# Mutating a minibinder against jasmonate O-methyltransferase

The target is jasmonate O-methyltransferase from Malpighiales.

Target sequence: MIPGGCMVLTIYGRDENNDSSVKHSPTIWEFFGMMLNDMVLEGLIEESKLDSFNIPFYGALAEEVRDLIQAEGSFTIKRLESFHVSWDASIDDRYRDTMDKYTKGKFVAKRMRAIMESILARHFGDEIVDVLFQRFSIKIGEYMETVNGEYNNHVVSMAKA

Starting binder: QRYTYSEYPDFSLLREEMEDEDGDERNIYFVLTKNGLYVFEADPGISEDEVVALAKRFAKRLQ

Predicted complex (target, then binder):
């Protein structure tokens, strides 16, 4: 009998580097939020629905996550790792340099959709998901022509205390 | 493919129910807050209430 259960937490957060005074590119979440706001301005999404939707603009640091888990007290951290993932990590290296921007955008959009589709459909309704990701695909593809986008992951394994 | 969606003041919670290789029920919790997207893969015996307790802390403004 195991006295406590285990849990793995993955966080889409930000780097622990506090010296980052260099102008920061928008996170993929900030870009996503801009797309939702455009859809509100065009009348495709109600403003009240966007206002109540939690877009993760902040992005927690690994230290903040550790402190919050410890302060809550129900779990003991077993391992915490942090790493970067390129927005276009799903694209095969052999093809990346010759792939046109809109095809790159489709690959990035497919990954974001896998993460977010269920939450978006439940919050905004099924009908907006296809339109949203079509827009995202085009816009992120254009944006990646000038920005090397990465997001930061923290992975925490923990057990009940 | 069973999903349960819950809306809280400071976060959204989506629970995906699945089975492990032994047929035991396992849950994945997607917690979307203004401070991040937090994905919890919980072993059997970890309750939704325990995930929610952490989610409430993660959803508080960090700065």

All structures and binding changes here are computed predictions, and none has been confirmed by measurement.

## Design 1: V39L, F40I, R57H, L62E

In the binder, V39 pairs backbones with target T10, F40 lies against target M7 and L9, R57 meets target A71 and E72, and L62 touches target Y58, A60, E64 and L68. Do these mutations tend to improve or spoil binding?

Result: They are predicted to spoil it badly. L39 and I40 keep the old contacts, H57 keeps only E72, and E62 has no lasting partner. The blame cannot be assigned to one mutation.

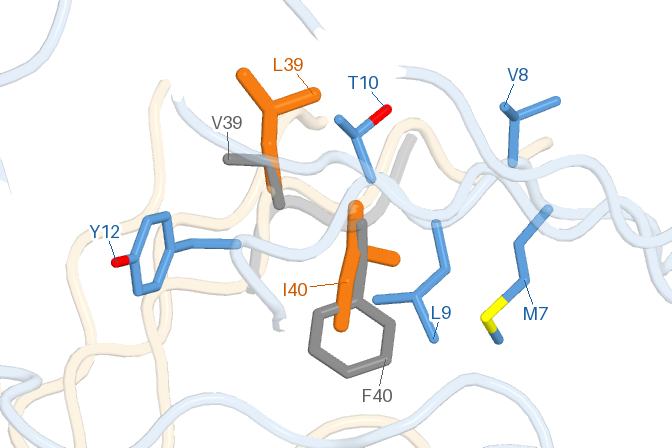
F40I and V39L beside target M7, V8, L9, T10 and Y12, with old side chains gray, new ones orange and target residues blue. The close-ups each come from a single predicted structure, whose polar contacts are dashed; the text goes by what most predictions agree on, which may be fewer bonds.

## Design 2: Y3R, Y38I, D43N, R57T

Binder Y3 grazes target S118 and R122, Y38 covers target L9 and I11, D43 hydrogen-bonds to target C6, and R57 meets target A71 and E72. Is this variant worth synthesizing for tighter binding?

Result: Probably not; predicted binding looks unchanged. R3 bonds to target S118, N43 adds a bond to target G4, I38 keeps both partners, and T57 trades A71 for L68. Gains and losses may cancel.

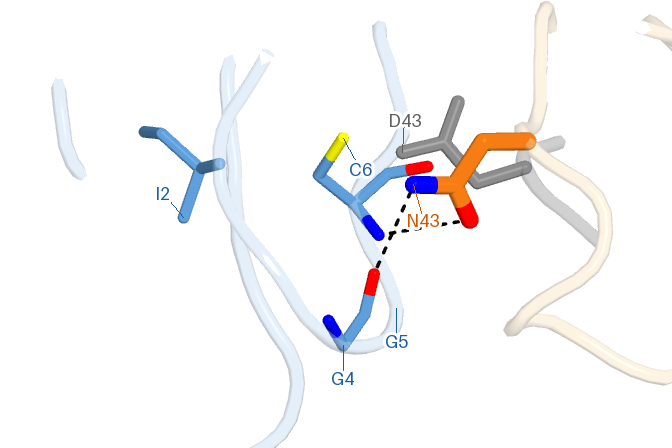
D43N beside target I2, G4, G5 and C6.

## Design 3: Y3W, D10N, T33L, A53S

All four binder residues make only glancing contact: Y3 with target S118 and R122, D10 and T33 around target N54, and A53 with target E72. If we make these mutations, do we lose affinity?

Result: No, we are predicted to gain it, and this becomes the running best. W3 rests against target R122, and S53 hydrogen-bonds to target E72, while N10 and L33 stay peripheral. A broad ring suits arginine and a hydroxyl suits glutamate, so either could contribute.

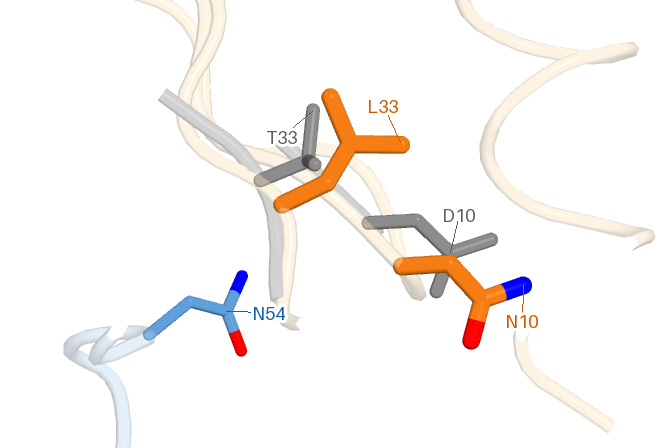
T33L and D10N near target N54.

## Design 4: Y38V

Binder Y38 covers L9 and I11 on a target strand. Briefly: Y38V and binding?

Result: It sharply impairs predicted binding. Valine reaches the same pair, but binder Y5 loses target H123. The smaller side chain may seat the binder differently.

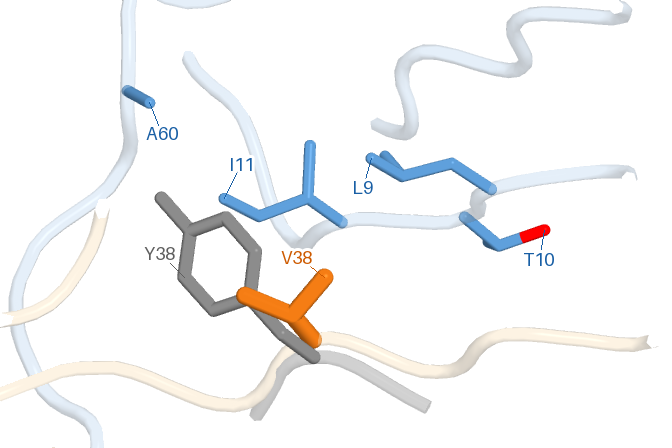
Y38V beside target L9, T10, I11 and A60.

## Design 5: L14A, L33P, N35E, F40A

Binder L14 sits against target S118, I119 and R122, L33 brushes the target loop around N54, N35 touches target Y58, and F40 covers target M7 and L9. Does this set help or hurt?

Result: It is predicted to hurt a great deal. A14 hardly reaches the target and A40 loses L9, while E35 keeps Y58 and P33 stays marginal. Trimming two hydrophobic side chains is a plausible cause.

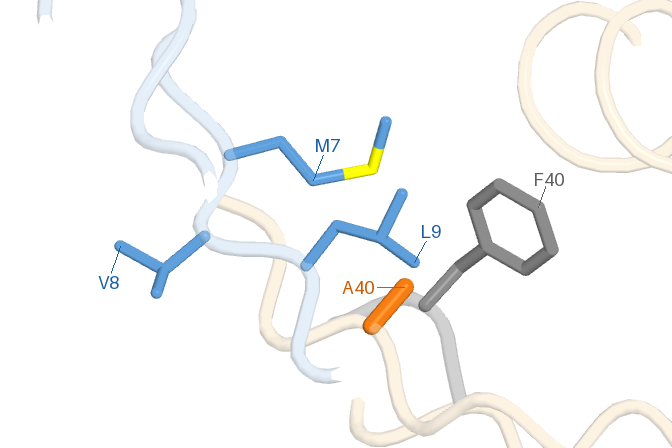
F40A beside target M7, V8 and L9.

## Design 6: F11R, S12D, N35Q, A42S

Binder F11 and S12 skim the target near N54, while N35 touches target Y58 and A42 touches target M7. Is this one worth making?

Result: No, it is expected to bind far worse. The binder cannot be placed reliably on the target, so there are no contacts to explain the drop.

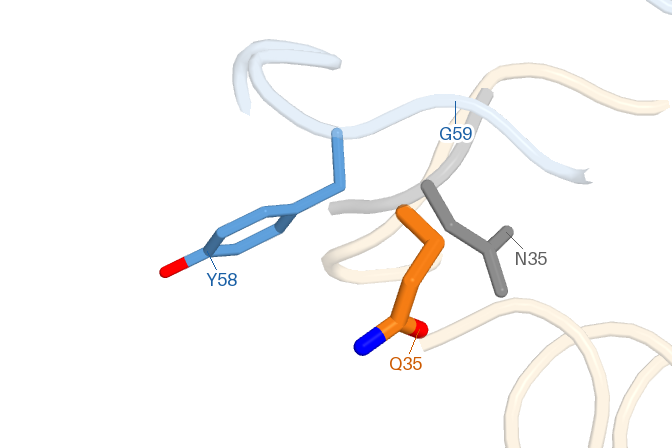
N35Q, overlaid on the earlier design's pose, beside target Y58 and G59.

## Design 7: N10S, L14M, E41Y, R57W

Binder N10 grazes target N54, L14 meets target S118, I119 and R122, E41 pairs backbones with target V8, and R57 contacts target A71 and E72. Do these mutations cost affinity?

Result: Yes, predicted affinity falls steeply. Y41 adds side-chain contact with V8 and W57 bonds to the backbone of target L68, but M14 loses R122 and binder E16 loses its bond to target S118. Weaker contact with that helix may outweigh the additions.

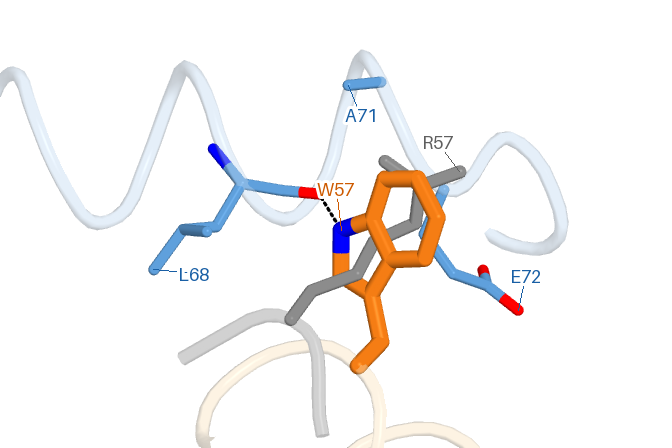
R57W beside target L68, A71 and E72.

## Design 8: N35I, F40V, G45D, L62I

Binder N35 and L62 both touch target Y58, F40 covers target M7 and L9, and the G45 backbone bonds to target K160. In short, what happens to binding?

Result: It is predicted to weaken. The mutated positions keep their partners, with I35 adding target A60 and D45 adding target G5. However, binder W3 and L14 slip off target R122, which may matter more.

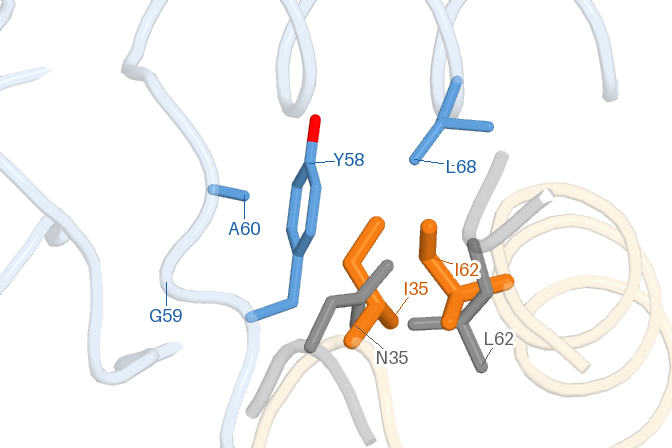
N35I and L62I beside target Y58, G59, A60 and L68.

## Design 9: L37Y

Binder L37 pairs backbones with target Y12, and its side chain nestles against target Y12 and I115. Does L37Y improve or spoil binding?

Result: It spoils predicted binding severely. Tyrosine contacts target W29 and F57 instead, and the backbone bond to Y12 disappears. The ring is probably too bulky to fit with the strands paired here.

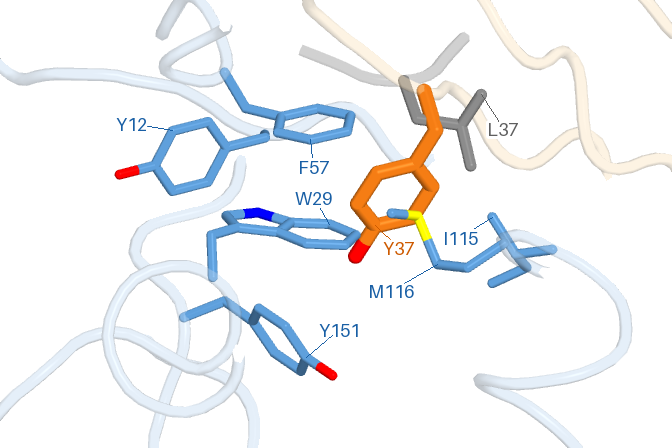
L37Y among target Y12, W29, F57, I115, M116 and Y151.

## Design 10: E16P, K34L, P44I, E50L

Binder E16 bonds to target S118, K34 pairs backbones with target F57 and Y58, P44 has no lasting contact, and E50 forms a salt bridge with target K160. Is this variant worth synthesizing?

Result: No, it is predicted to bind much worse. The S118 bond, the pairing at position 34 and the salt bridge all vanish, though L50 still touches K160. Together, these polar losses could explain the drop.

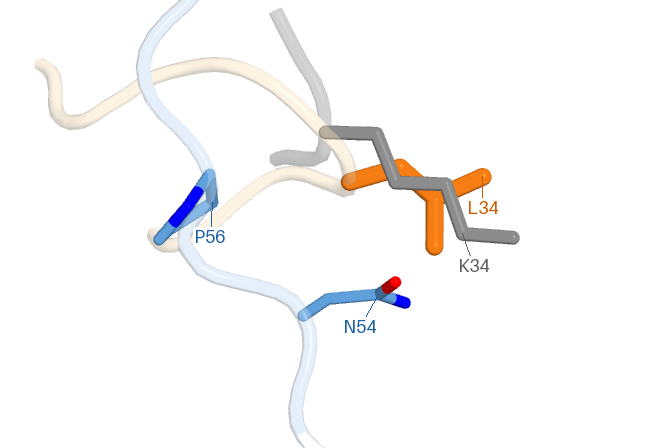
K34L near target N54 and P56, with the old binder overlaid on the new pose.

## Design 11: N10E

Binder N10 only brushes target N54. If we make N10E, do we lose affinity?

Result: No, predicted affinity is kept, and the running best stands. Glutamate is equally peripheral, which probably explains why its charge matters little.

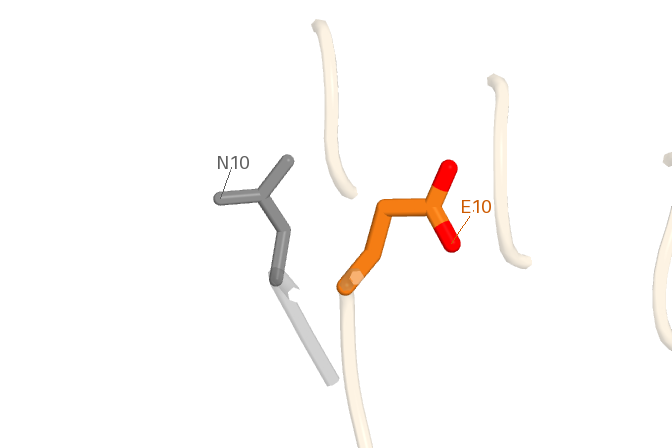
N10E, with no target residue close enough to draw.

## Design 12: D43S

Binder D43 touches target G5 and C6 and hydrogen-bonds to the C6 backbone. Briefly: D43S and binding?

Result: No predicted effect, so D43 stays. Serine gives up G5 but keeps the bonds to C6, suggesting that a small polar residue is enough.

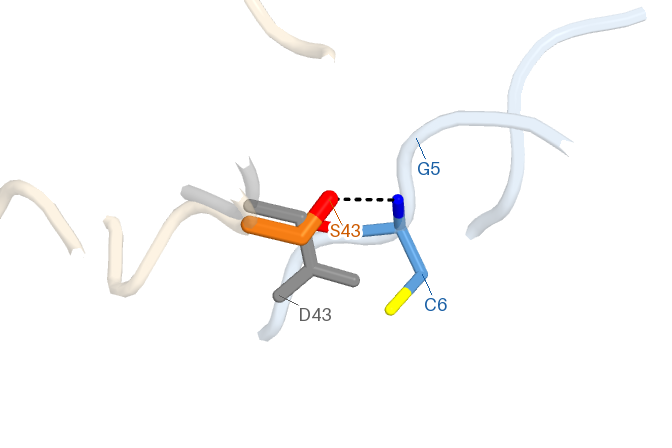
D43S beside target G5 and C6.

## Design 13: L54H

On the binder's helix, L54 fits against target I69, E72 and F75. Does histidine here help or hurt?

Result: It is predicted to hurt. H54 keeps all three neighbors and adds a hydrogen bond to E72, but a polar ring probably suits greasy I69 and F75 less well than leucine does.

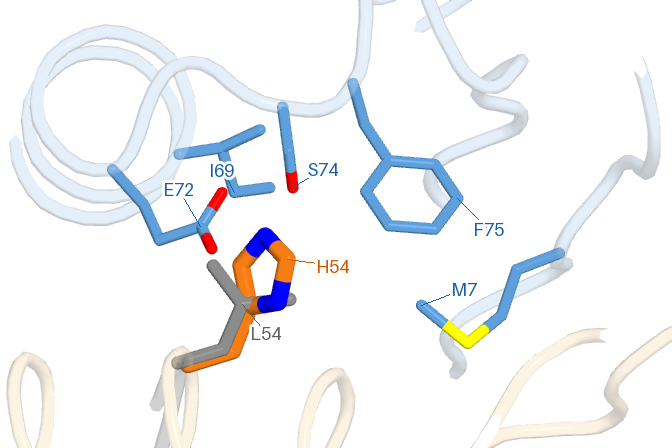
L54H among target M7, I69, E72, S74 and F75.

## Design 14: Y38L

Binder Y38 lies across target L9 and I11. Is Y38L worth making for tighter binding?

Result: No, it is expected to bind worse, though less drastically than Y38V. Leucine keeps both partners, yet binder W3 and Y5 lose target R122 and H123. Tyrosine may position the binder better, although isoleucine was tolerated alongside other mutations in design 2.

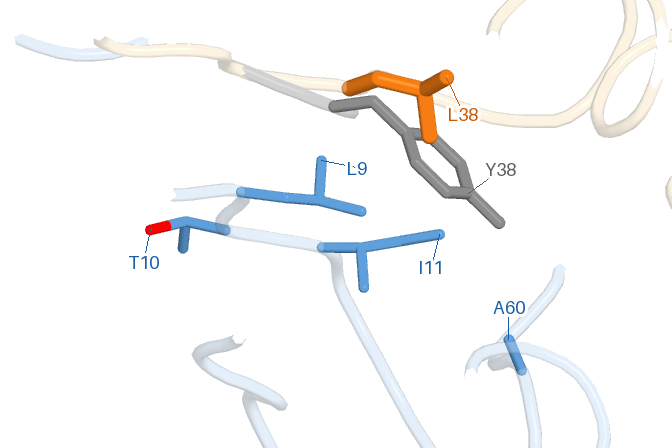
Y38L beside target L9, T10, I11 and A60.

## Design 15: L62V

Near the binder's C terminus, L62 touches target Y58. Does L62V cost affinity?

Result: No, predicted affinity rises, and this becomes the running best. V62 makes no lasting target contact, while binder N35 picks up target A60. The contacts do not clearly explain the gain.

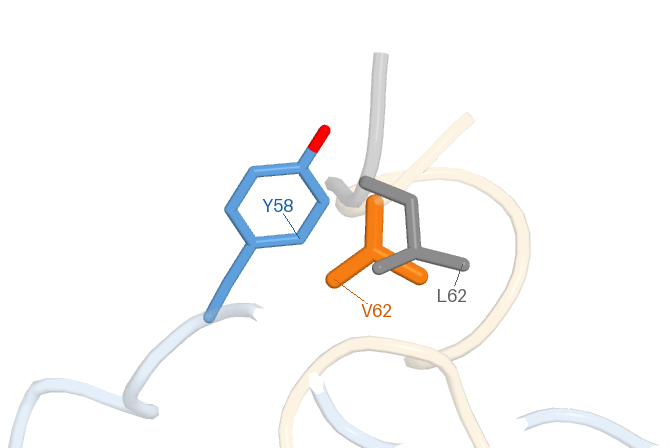
L62V near target Y58.

## Design 16: V39Y, A42I, D43W, L54R

Binder V39 and D43 pair backbones with target T10 and C6, A42 touches target M7, and L54 meets target I69, E72 and F75. In short, what do these mutations do?

Result: They greatly impair predicted binding, and no trustworthy complex emerges. Three larger side chains along the pairing edge, plus a charge beside hydrophobic residues, may be too much to accommodate.

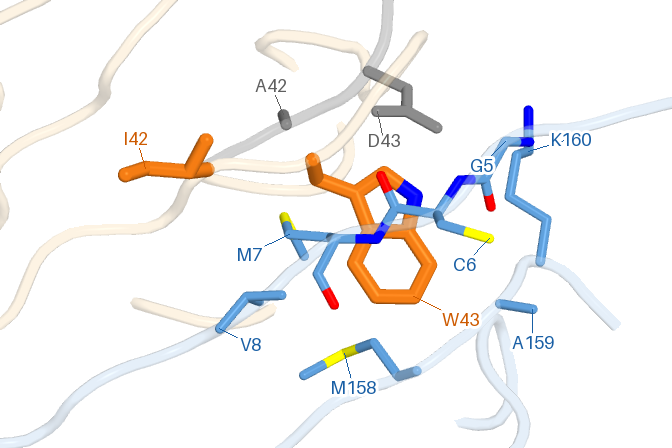
D43W and A42I, overlaid on the earlier design's pose, near target G5, C6, M7, V8, M158, A159 and K160.

## Design 17: L32W, V39H, L54W, R57N

Binder L32 rests on target F53, N54 and P56, and V39 pairs with target T10. Binder L54 and R57 flank target E72. Do these substitutions improve or spoil binding?

Result: They are predicted to spoil it badly. The binder shifts, with W32 reaching target W29 and M116, and W54 reaching target M7, L9 and M158. N57 bonds to E72, but H39 loses the T10 pairing. The added bulk probably pushes the strands out of alignment.

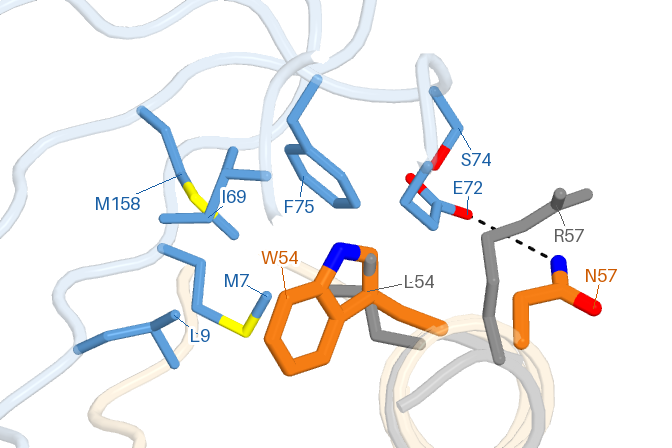
L54W and R57N near target M7, L9, I69, E72, S74, F75 and M158, with the old binder overlaid on the new pose.

## Design 18: F40A

Binder F40 covers target M7 and L9. Is F40A alone worth synthesizing?

Result: No, it is predicted to bind far worse. Alanine reaches only M7, and binder K34 and N35 lose their packing against target Y58. The ring likely anchors the strand, consistent with the poorer showing of every design that shrinks it.

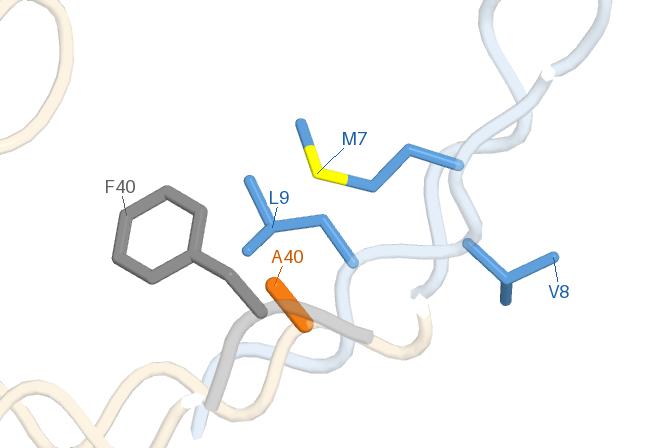
F40A beside target M7, V8 and L9.

## What this target wants

The best design overall is design 15, which carries Y3W, D10N, T33L, A53S and L62V and is predicted to bind better than the starting binder.

Final binder: QRWTYSEYPNFSLLREEMEDEDGDERNIYFVLLKNGLYVFEADPGISEDEVVSLAKRFAKRVQ

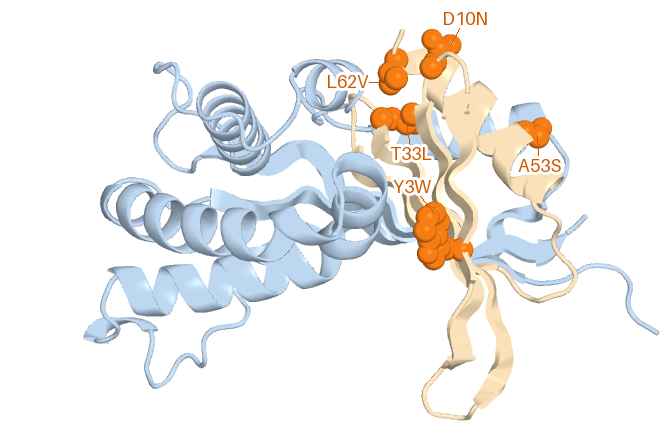
The final complex, with the target pale blue, the binder pale orange and the side chains that differ from the start as orange spheres.

The predictions favor a binder whose residues 37 to 43 pair with the target strand from C6 to Y12. That edge prefers a compact leucine at 37 and aromatic rings at 38 and 40, over target M7, L9 and I11. Position 43 accepts small polar residues.

On the binder's helix, the predictions favor leucine at 54 against target I69 and F75, and valine over leucine at 62. The best design also keeps F58 against hydrophobic target residues, E50 paired with target K160, and S53 bonded to target E72. Binder W3, Y5, L14 and E16 hold the target helix from S118 to H123, while L32 and K34 hold the target loop from F53 to Y58, though none of these was tested alone.

The models discourage shrinking the rings at 38 and 40, crowding the paired strand, and trading hydrophobic fit for an extra hydrogen bond.